A site that mixes greasy and charged side chains poses an awkward problem, because a binder has to cover the hydrocarbon without stranding charges away from water. The target here, an archaeal plasmid stabilization protein, offered such a surface, built from strands and neighbouring helices. The binder was a 125-residue nanobody (VHH). All structures and binding outcomes below came from computation, with no experimental data behind them.

Target sequence: MRYNVLISKTARRTLENLQEKDKQRIISKLKELTNNPGKRRTKMNIKKLRDTDPTLYRLRVGDFRVIYAIIGDEVKVTEIMHRGKNYRGY

Starting nanobody: QVQLQESGGGLVQAGGSLRLSCAASGHTGDIGNAGWFRQAPGKEREFVGAIDFFLGDTSYADSVKDRFTISRDNAKNTVYLEMNNLKPEDTAVYYCAAVDWLLLNGTSPSAYDYWGQGTQVTVSS

Predicted complex (target, then binder):
């Protein structure tokens, strides 16, 4: 099953402020979420977050954390955070 | 809300070219993607191509690849579909679509929230 990957306005603004190398790295990894977005695998550091409604997932890309939900055939990326600078416990 | 209006459709001979325009108005600052779809009589609406508003990446259906080009004029809030080497099989109503999210691989009509009324393209043999 292929998923549509949607990036929120908030997450897009974070991407716009990154150096080009980090931006491209994150975008490349987000495109891989079109397949099996809830499944951890060697190249995709995915974790299902506890006690969230709706269920949230975290993808790690270097020093960045990508937060998303899987709803129907959509992967909705709501936030992209730098480790240690975006405090929300994720 | 966003309003989309297509223009530039018409009758053209096979092998010819047309350029479609999609002008956006209203609250356009949040649009992350635009795309083109088409629907021939008695067929389902099919993906033609799309452009993201972040990197400018484009994607196309295999049937139109290398013949169609999508471009964007941000200053005019307008997306274009340049169609070259047109074939009778390209005859359809062409729809412009847009969505506020940045959409990385959106080939499904369900991913788009805003739609134009469509413009007819007819390619004669």
């Amino acid at each position: 099953m292929r998923y549509n990957v949607l990036i929120s306005k908030t997450a897009r603004r974070t991407l716009e402020n990154l150096q080009e190398k980090d931006k491209q790295r994150i975008i490349s990894k987000l495109k891989e979420l079109t397949n099996n977005p809830g499944k951890r695998r060697t190249k995709m550091n995915i974790k299902k977050l506890r006690d969230t409604d709706p269920t949230l997932y975290r993808l790690r890309v270097g020093d960045f954390r990508v937060i998303y939900a899987i709803i129907g055939d959509e992967v909705k990326v709501t936030e992209i955070m730098h480790r240690g600078k975006n405090y929300r416990g994720y | 809300q966003v309003q989309l209006q297509e223009s530039g459709g018409g009758l053209v001979q096979a092998g010819g070219s047309l350029r479609l325009s999609c002008a956006a108005s209203g609250h356009t600052g949040d649009i992350g993607n635009a795309g083109w779809f088409r629907q021939a009589p008695g067929k389902e609406r099919e993906f033609v191509g799309a452009i993201d508003f972040f990197l400018g990446d484009t994607s196309y259906a295999d049937s139109v690849k290398d013949r169609f080009t999508i471009s964007r004029d941000n200053a005019k809030n307008t997306v274009y579909l340049e169609m070259n080497n047109l074939k009778p099989e390209d005859t359809a109503v062409y729809y412009c679509a847009a969505v506020d999210w940045l959409l990385l691989n959106g080939t499904s009509p369900s991913a788009y929230d805003y739609w134009g009324q469509g413009t007819q393209v007819t390619v004669s043999s």

Numbering runs sequentially along each chain rather than following an antibody scheme. Every swap was in the binder, and each trial was built on and compared with the best design so far, called the working design.

## Trial 1: P109Y/A111S

For the nanobody in complex with the target, P109Y/A111S was predicted to enhance affinity. The starting design had no reliable docked pose, whereas this one did. In CDR3, S111 grazed target N4 and E74, and Y109 made no lasting contact. Removing proline may have let the loop settle differently, but the contacts explained little. Both swaps entered the working design.

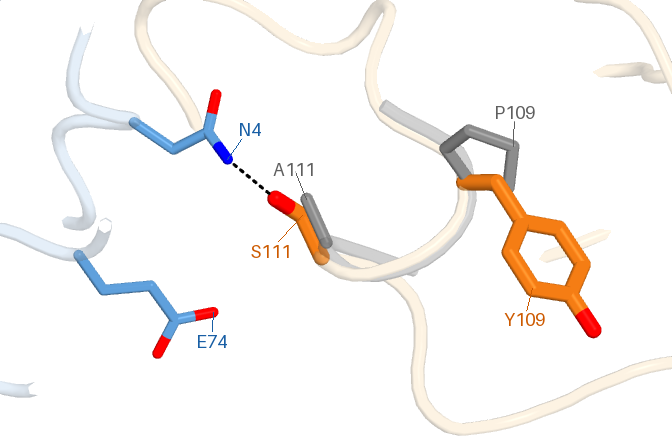
P109Y/A111S near target N4 and E74, with old side chains gray, new ones orange and target residues blue. Each close-up shows one of several predicted models, with close polar atoms joined by dashes; only those that persist from model to model count as bonds in the text.

## Trial 2: I31V/D52N

Here I31V/D52N lowered predicted binding, and the pose became uncertain. I31 in CDR1 had hydrogen-bonded to target R12 through its backbone, which valine could also do, and D52 in CDR2 had no steady contact. Neither offered an obvious explanation, and the pair was dropped.

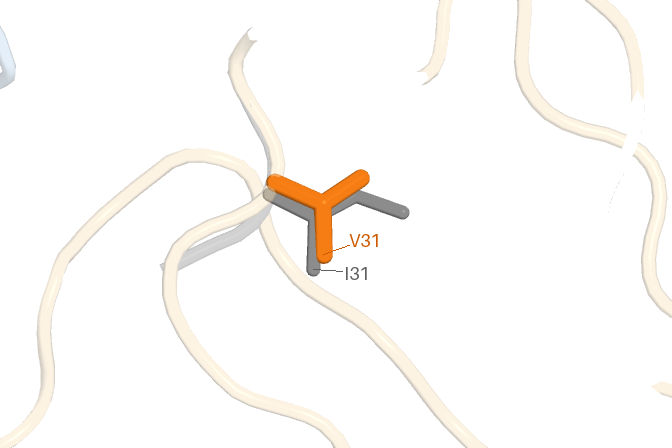
I31V, with no target residue close enough to be drawn.

## Trial 3: F53P/L102A

F53P/L102A was likely a large setback. F53 in CDR2 had only brushed target R12, but L102 in CDR3 had packed against I7 and R12 and shared a backbone hydrogen bond with I7. Alanine removed most of that side chain, and proline could have distorted CDR2. Either might explain why no dependable pose remained.

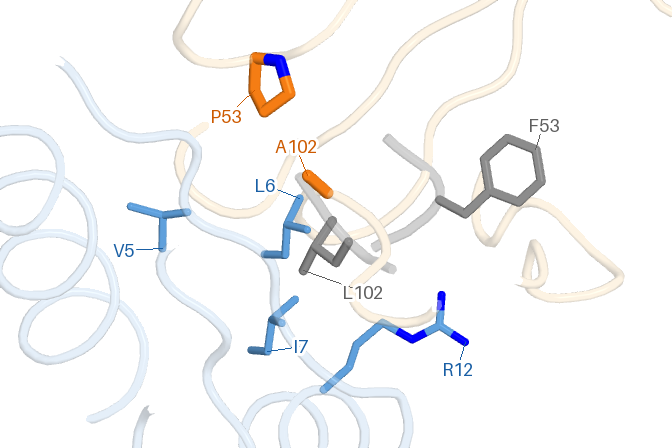
F53P/L102A beside target V5, L6, I7 and R12.

## Trial 4: D30G/G32M

Judged against the working design, the D30G/G32M variant's predicted hold was far looser, with no convincing pose. D30 in CDR1 had lain against target K9 and formed a salt bridge with it, which glycine cannot do. Methionine also added bulk where G32 had skimmed R12, so the missing charge was only one suspect.

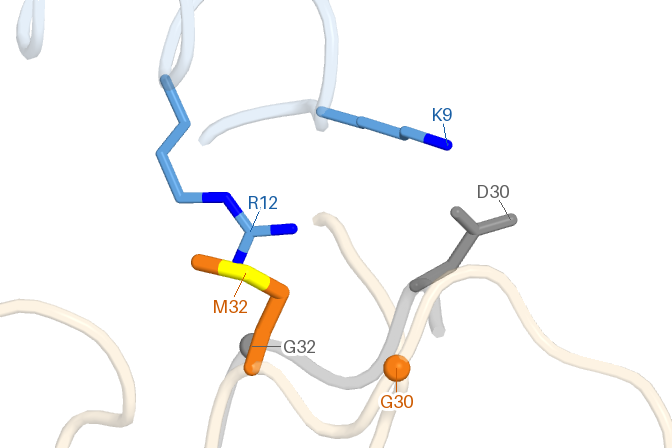
D30G/G32M laid onto the earlier design's pose, with target K9 and R12.

## Trial 5: F54V/L104F

The model said F54V/L104F greatly weakened the interface, and it could not place the binder reliably. F54 in CDR2 had covered target R12, L15, E16 and K23. L104 in CDR3 had paired its backbone with V5 and nestled among V5, I7, L30 and K31. Valine may have been too short for the first patch, or phenylalanine too bulky for the second.

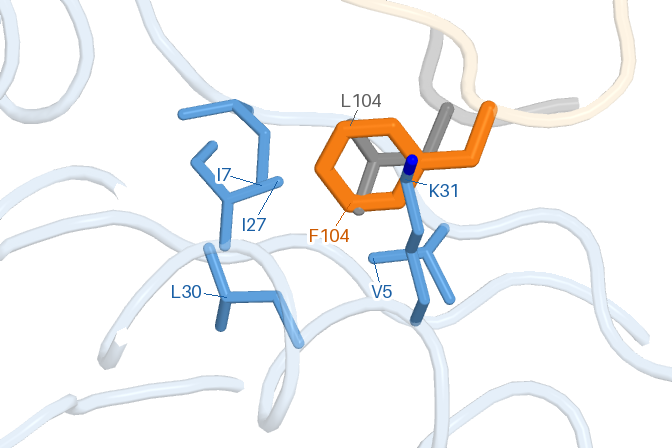
L104F among target V5, I7, I27, L30 and K31.

## Trial 6: L104N/S108A

Following L104N/S108A, the complex showed impaired predicted binding and no settled pose. S108 in CDR3 had made only glancing contact with target N4, so position 104 was the likelier cause. Asparagine resembles leucine in shape, but its amide is poorly suited to the hydrocarbon of target V5, I7 and L30.

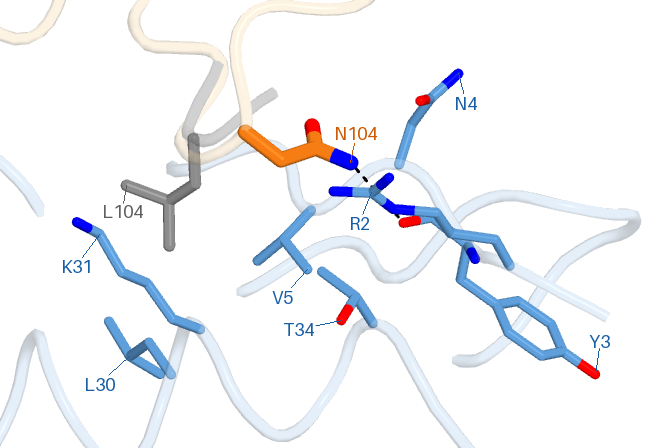
L104N near target N4, V5, L30 and K31.

## Trial 7: W101Y/L102I

W101Y/L102I was computed to reduce affinity, leaving the docking unresolved. W101 in CDR3 had spread across target L6, I7, S8 and K76, an area that tyrosine's smaller ring would struggle to cover. Isoleucine also reshaped the side chain that met I7 and R12. The two effects could not be separated.

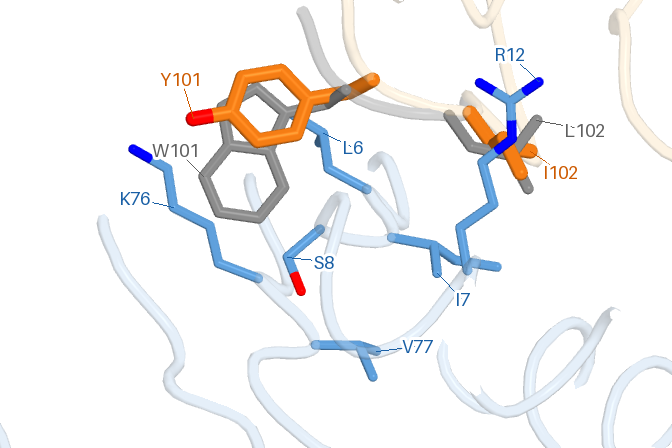
W101Y/L102I with target L6, I7, S8, R12 and K76.

## Trial 8: F54Y/L104Q

F54Y/L104Q sharply lowered predicted binding, and no trustworthy pose emerged. Tyrosine added a hydroxyl to the ring that had rested on the helical patch around target L15, while glutamine put an amide where leucine had met V5, I7 and L30. Burying polar groups without partners could have been costly at either spot.

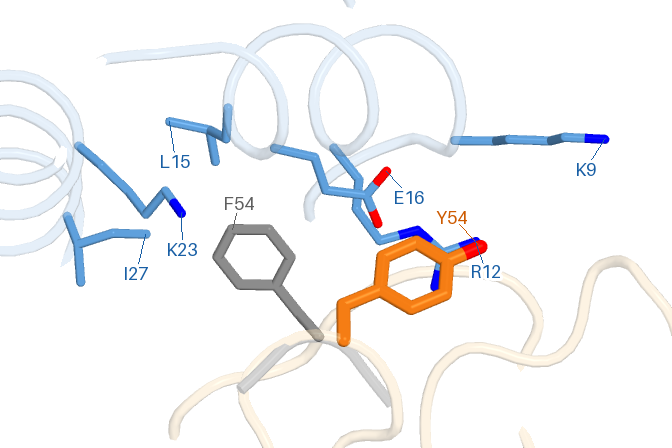
F54Y laid onto the earlier design's pose, near target R12, L15, E16 and K23.

## Trial 9: G32Y/L103Y

G32Y/L103Y was probably a major step back, with the binder's placement left in doubt. G32 had sat just within reach of target R12, and L103 in CDR3 had leaned on L6. Either ring could have crowded the interface, and losing glycine might also have restricted the CDR1 backbone.

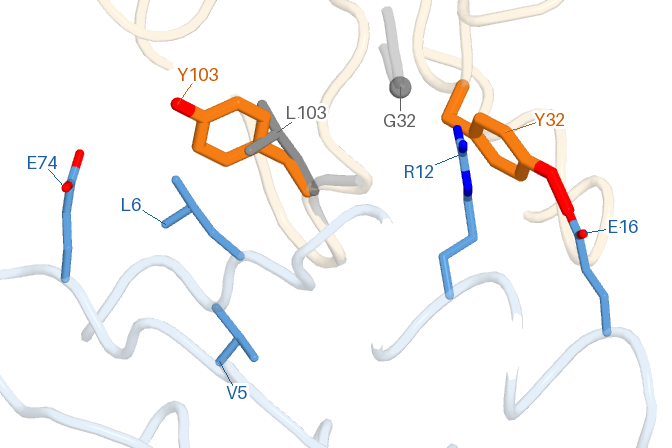
G32Y/L103Y near target V5, L6, R12, E16 and E74.

## Trial 10: L104F/S111G

Against the working design, the L104F/S111G variant's modelled grip was looser and its pose unreliable. Glycine removed the serine that had brushed target N4 and E74. Phenylalanine at 104 had now fared poorly with two different partners, suggesting that the hollow between target V5, I7 and L30 needed the right shape as well as greasiness.

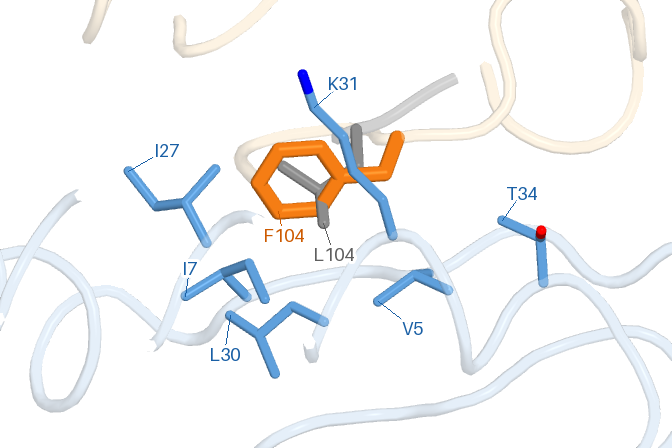
L104F with target V5, I7, L30, K31 and T34.

## Trial 11: L102I/S111Q

According to the model, L102I/S111Q weakened the interface, again without a firm pose. Isoleucine may have fitted less well than leucine against target I7 and R12, consistent with trial 7. Glutamine's extra length near N4 and E74 was another possibility. The working design was still the one from trial 1.

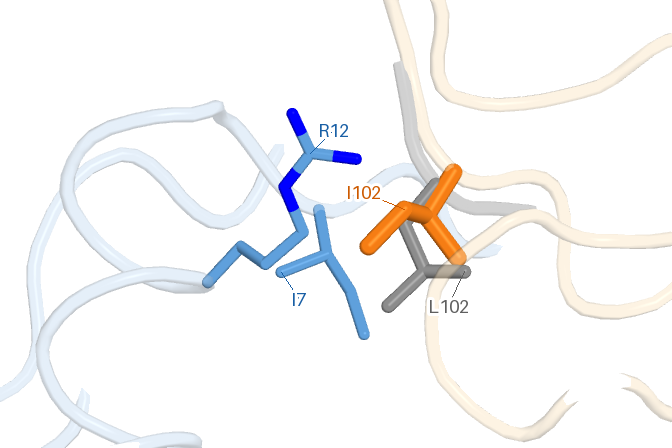
L102I beside target I7 and R12.

## Trial 12: I31V/F54L/V99T

Following I31V/F54L/V99T, the complex showed greatly improved predicted binding. V31 kept the backbone hydrogen bond to target R12, and position 99 in CDR3 made no steady contact before or after. L54 packed on L15 and E16, giving up phenylalanine's contacts with R12 and K23.

Leucine may have sat more comfortably against the helices, but the contacts did not explain so large a gain, and no single swap could be credited. All three were carried forward, including I31V, which had been part of a losing pair in trial 2.

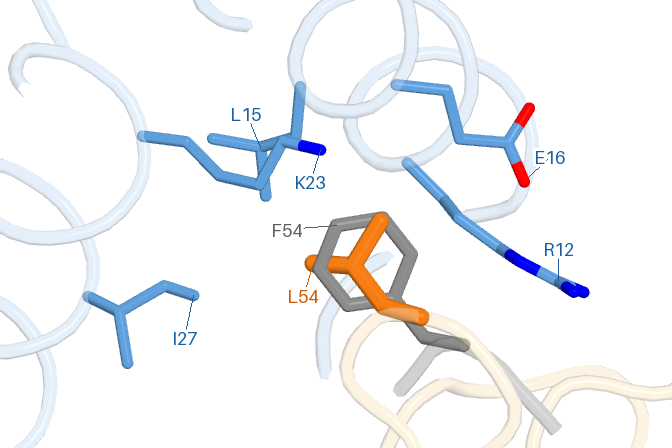
F54L against target R12, L15, E16, K23 and I27.

## Trial 13: D52N/Y112W

D52N/Y112W was an affinity-reducing change in the prediction. Neither position 52 nor 112, in CDR3, touched the target steadily before or after, so the effect was presumably indirect. Binder N105 gained contacts with target V5 and K31, and binder S110 hydrogen-bonded to E74, but L54 lost its packing on L15. That nonpolar contact may have been worth more than the additions.

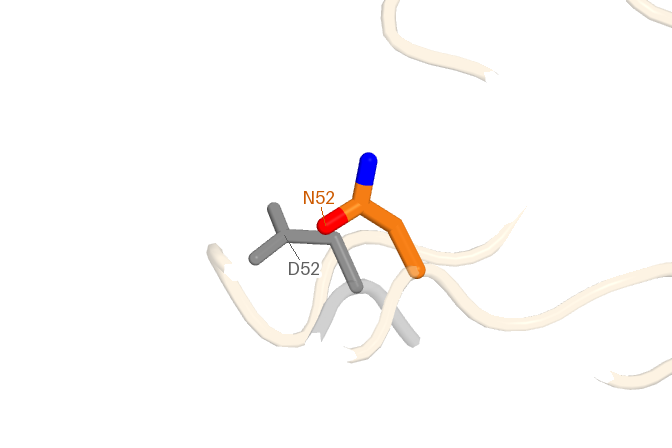
D52N, with no target residue near enough to be shown.

## Trial 14: L55D/Y112W

Here L55D/Y112W lowered computed binding substantially. L55 in CDR2 had lightly touched target E20, K23 and Q24. Aspartate made a salt bridge with K23 and a hydrogen bond to Q24, but it also sat close to the like-charged E20. Repulsion and the cost of shedding water plausibly outweighed the new bonds. W112 still made no steady contact, though it could have shared the blame.

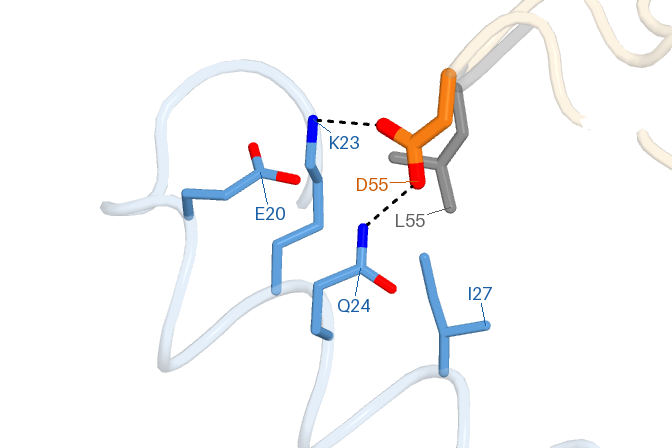
L55D among target E20, K23, Q24 and I27.

## Trial 15: F53Q/L102V

F53Q/L102V was likely an improvement. Q53 packed against target R12, which phenylalanine had only grazed. V102 kept the backbone bond and packing with I7 and also reached R12. Binder L54 traded contact with E16 for R12, while V31 lost its backbone bond to that arginine.

Arginine's long side chain offers a packing surface as well as a charge, and this pair appeared to enclose it better. Valine's fit alongside the earlier isoleucine results hinted at fine shape preferences, although the background and partner swaps differed. Both swaps joined the working design.

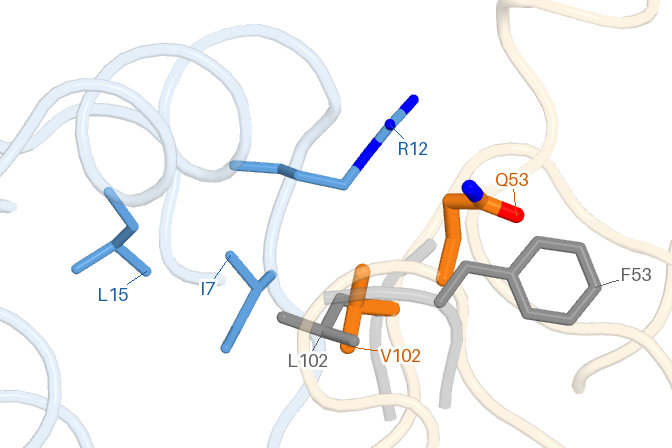
F53Q/L102V around target I7, R12 and L15.

## Trial 16: D30Y/W101Y/V102F

Compared with the working design, the D30Y/W101Y/V102F variant's predicted hold was much looser, and no credible pose remained. Tyrosine at 30 could not replace the salt bridge to target K9, tyrosine at 101 offered less surface to L6 and K76, and phenylalanine brought a ring into valine's space by I7 and R12. Any of these could have contributed.

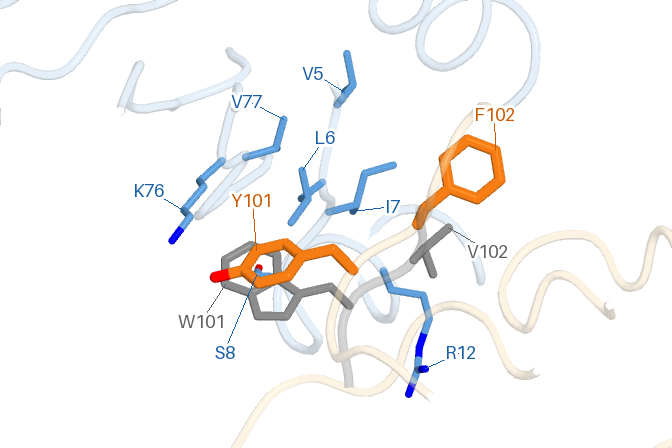
W101Y/V102F with target L6, I7, S8, R12 and K76.

## Trial 17: L103I/L104S

The model had L103I/L104S weakening the interface severely. I103 still packed on target L6. S104 kept the backbone pairing and contact with V5 and added hydrogen bonds to N4 and V5, but it no longer reached I7, L30 or K31. Binder L54 also slipped off R12. The extra hydrogen bonds apparently could not repay the lost burial, in line with the earlier polar swaps at 104.

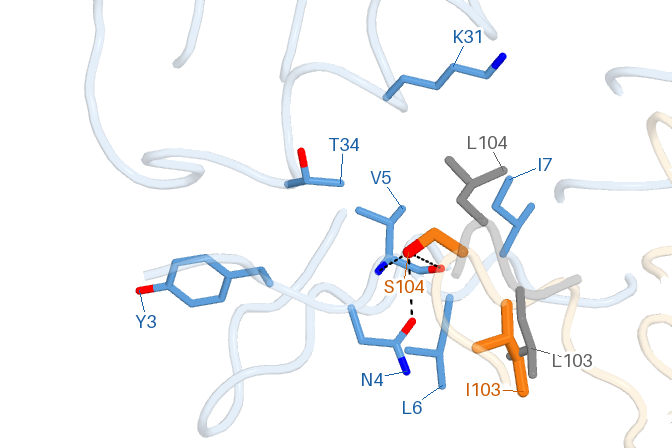
L103I/L104S near target N4, V5, L6, I7 and K31.

## Trial 18: V31A/L54D

After V31A/L54D, predicted binding was badly impaired and the pose shifted. V31 had brushed target R12, and L54 had packed on R12, L15 and I27; their replacements merely grazed K9. Binder D52 gained a salt bridge with R12 and S111 a hydrogen bond to E74, but D30 lost both its K9 salt bridge and its backbone bond to R12. A carboxylate facing L15 and I27 was the likeliest trigger.

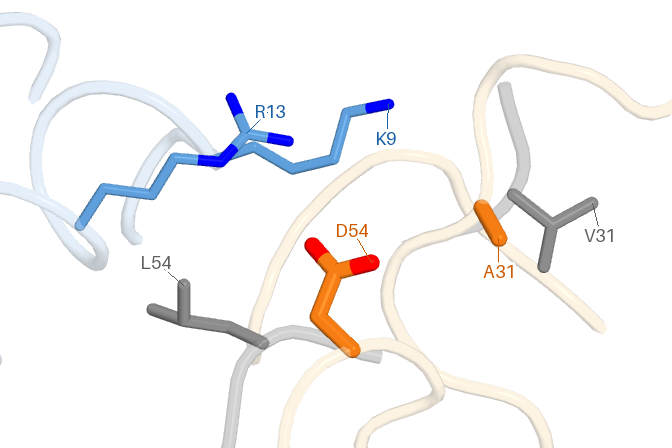
V31A/L54D near target K9 and R13, with the old binder laid onto the new pose.

## What this target wants

The best design came from trial 15 and carried I31V/F53Q/F54L/V99T/L102V/P109Y/A111S. It had a confidently modelled interface and was predicted to bind far better than the start.

Final nanobody: QVQLQESGGGLVQAGGSLRLSCAASGHTGDVGNAGWFRQAPGKEREFVGAIDQLLGDTSYADSVKDRFTISRDNAKNTVYLEMNNLKPEDTAVYYCAATDWVLLNGTSYSSYDYWGQGTQVTVSS

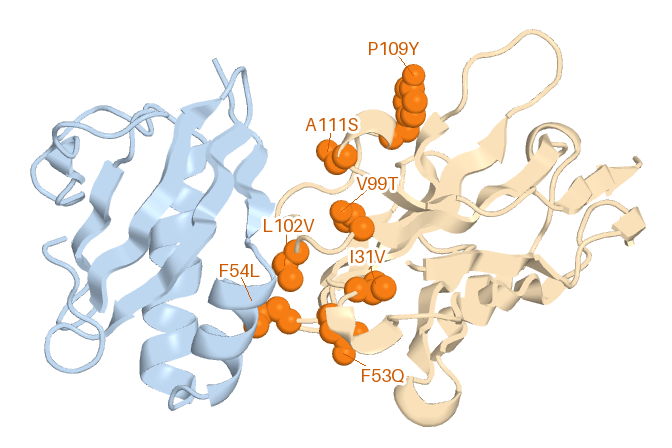
The whole final complex, with the target pale blue, the binder pale orange and side chains that differ from the start as orange spheres.

The predictions favored a CDR3 running along the target's strand, with binder positions 102 and 104 pairing backbone to backbone with target I7 and V5. The preferred side chains were a broad tryptophan at 101 over target L6, I7, S8 and K76, a compact valine at 102, leucine at 103 on L6, and leucine at 104 reaching V5, I7, L30 and K31.

On the helices, they favored leucines at binder 54 and 55 against target I27, with L54 also covering L15, and an aspartate at binder 30 opposite K9. Target R12 was held by packing from binder Q53, L54 and V102 and by backbone hydrogen bonds from G29 and D30.

Since swaps always came in groups, the warnings are inferences. The predictions argued against polar or aromatic replacements at 104, aspartate at 54 or 55, bulk at 32, a smaller ring at 101 and loss of the acid at 30. Above all, they favored keeping well-fitted nonpolar packing over trading it for extra hydrogen bonds or salt bridges.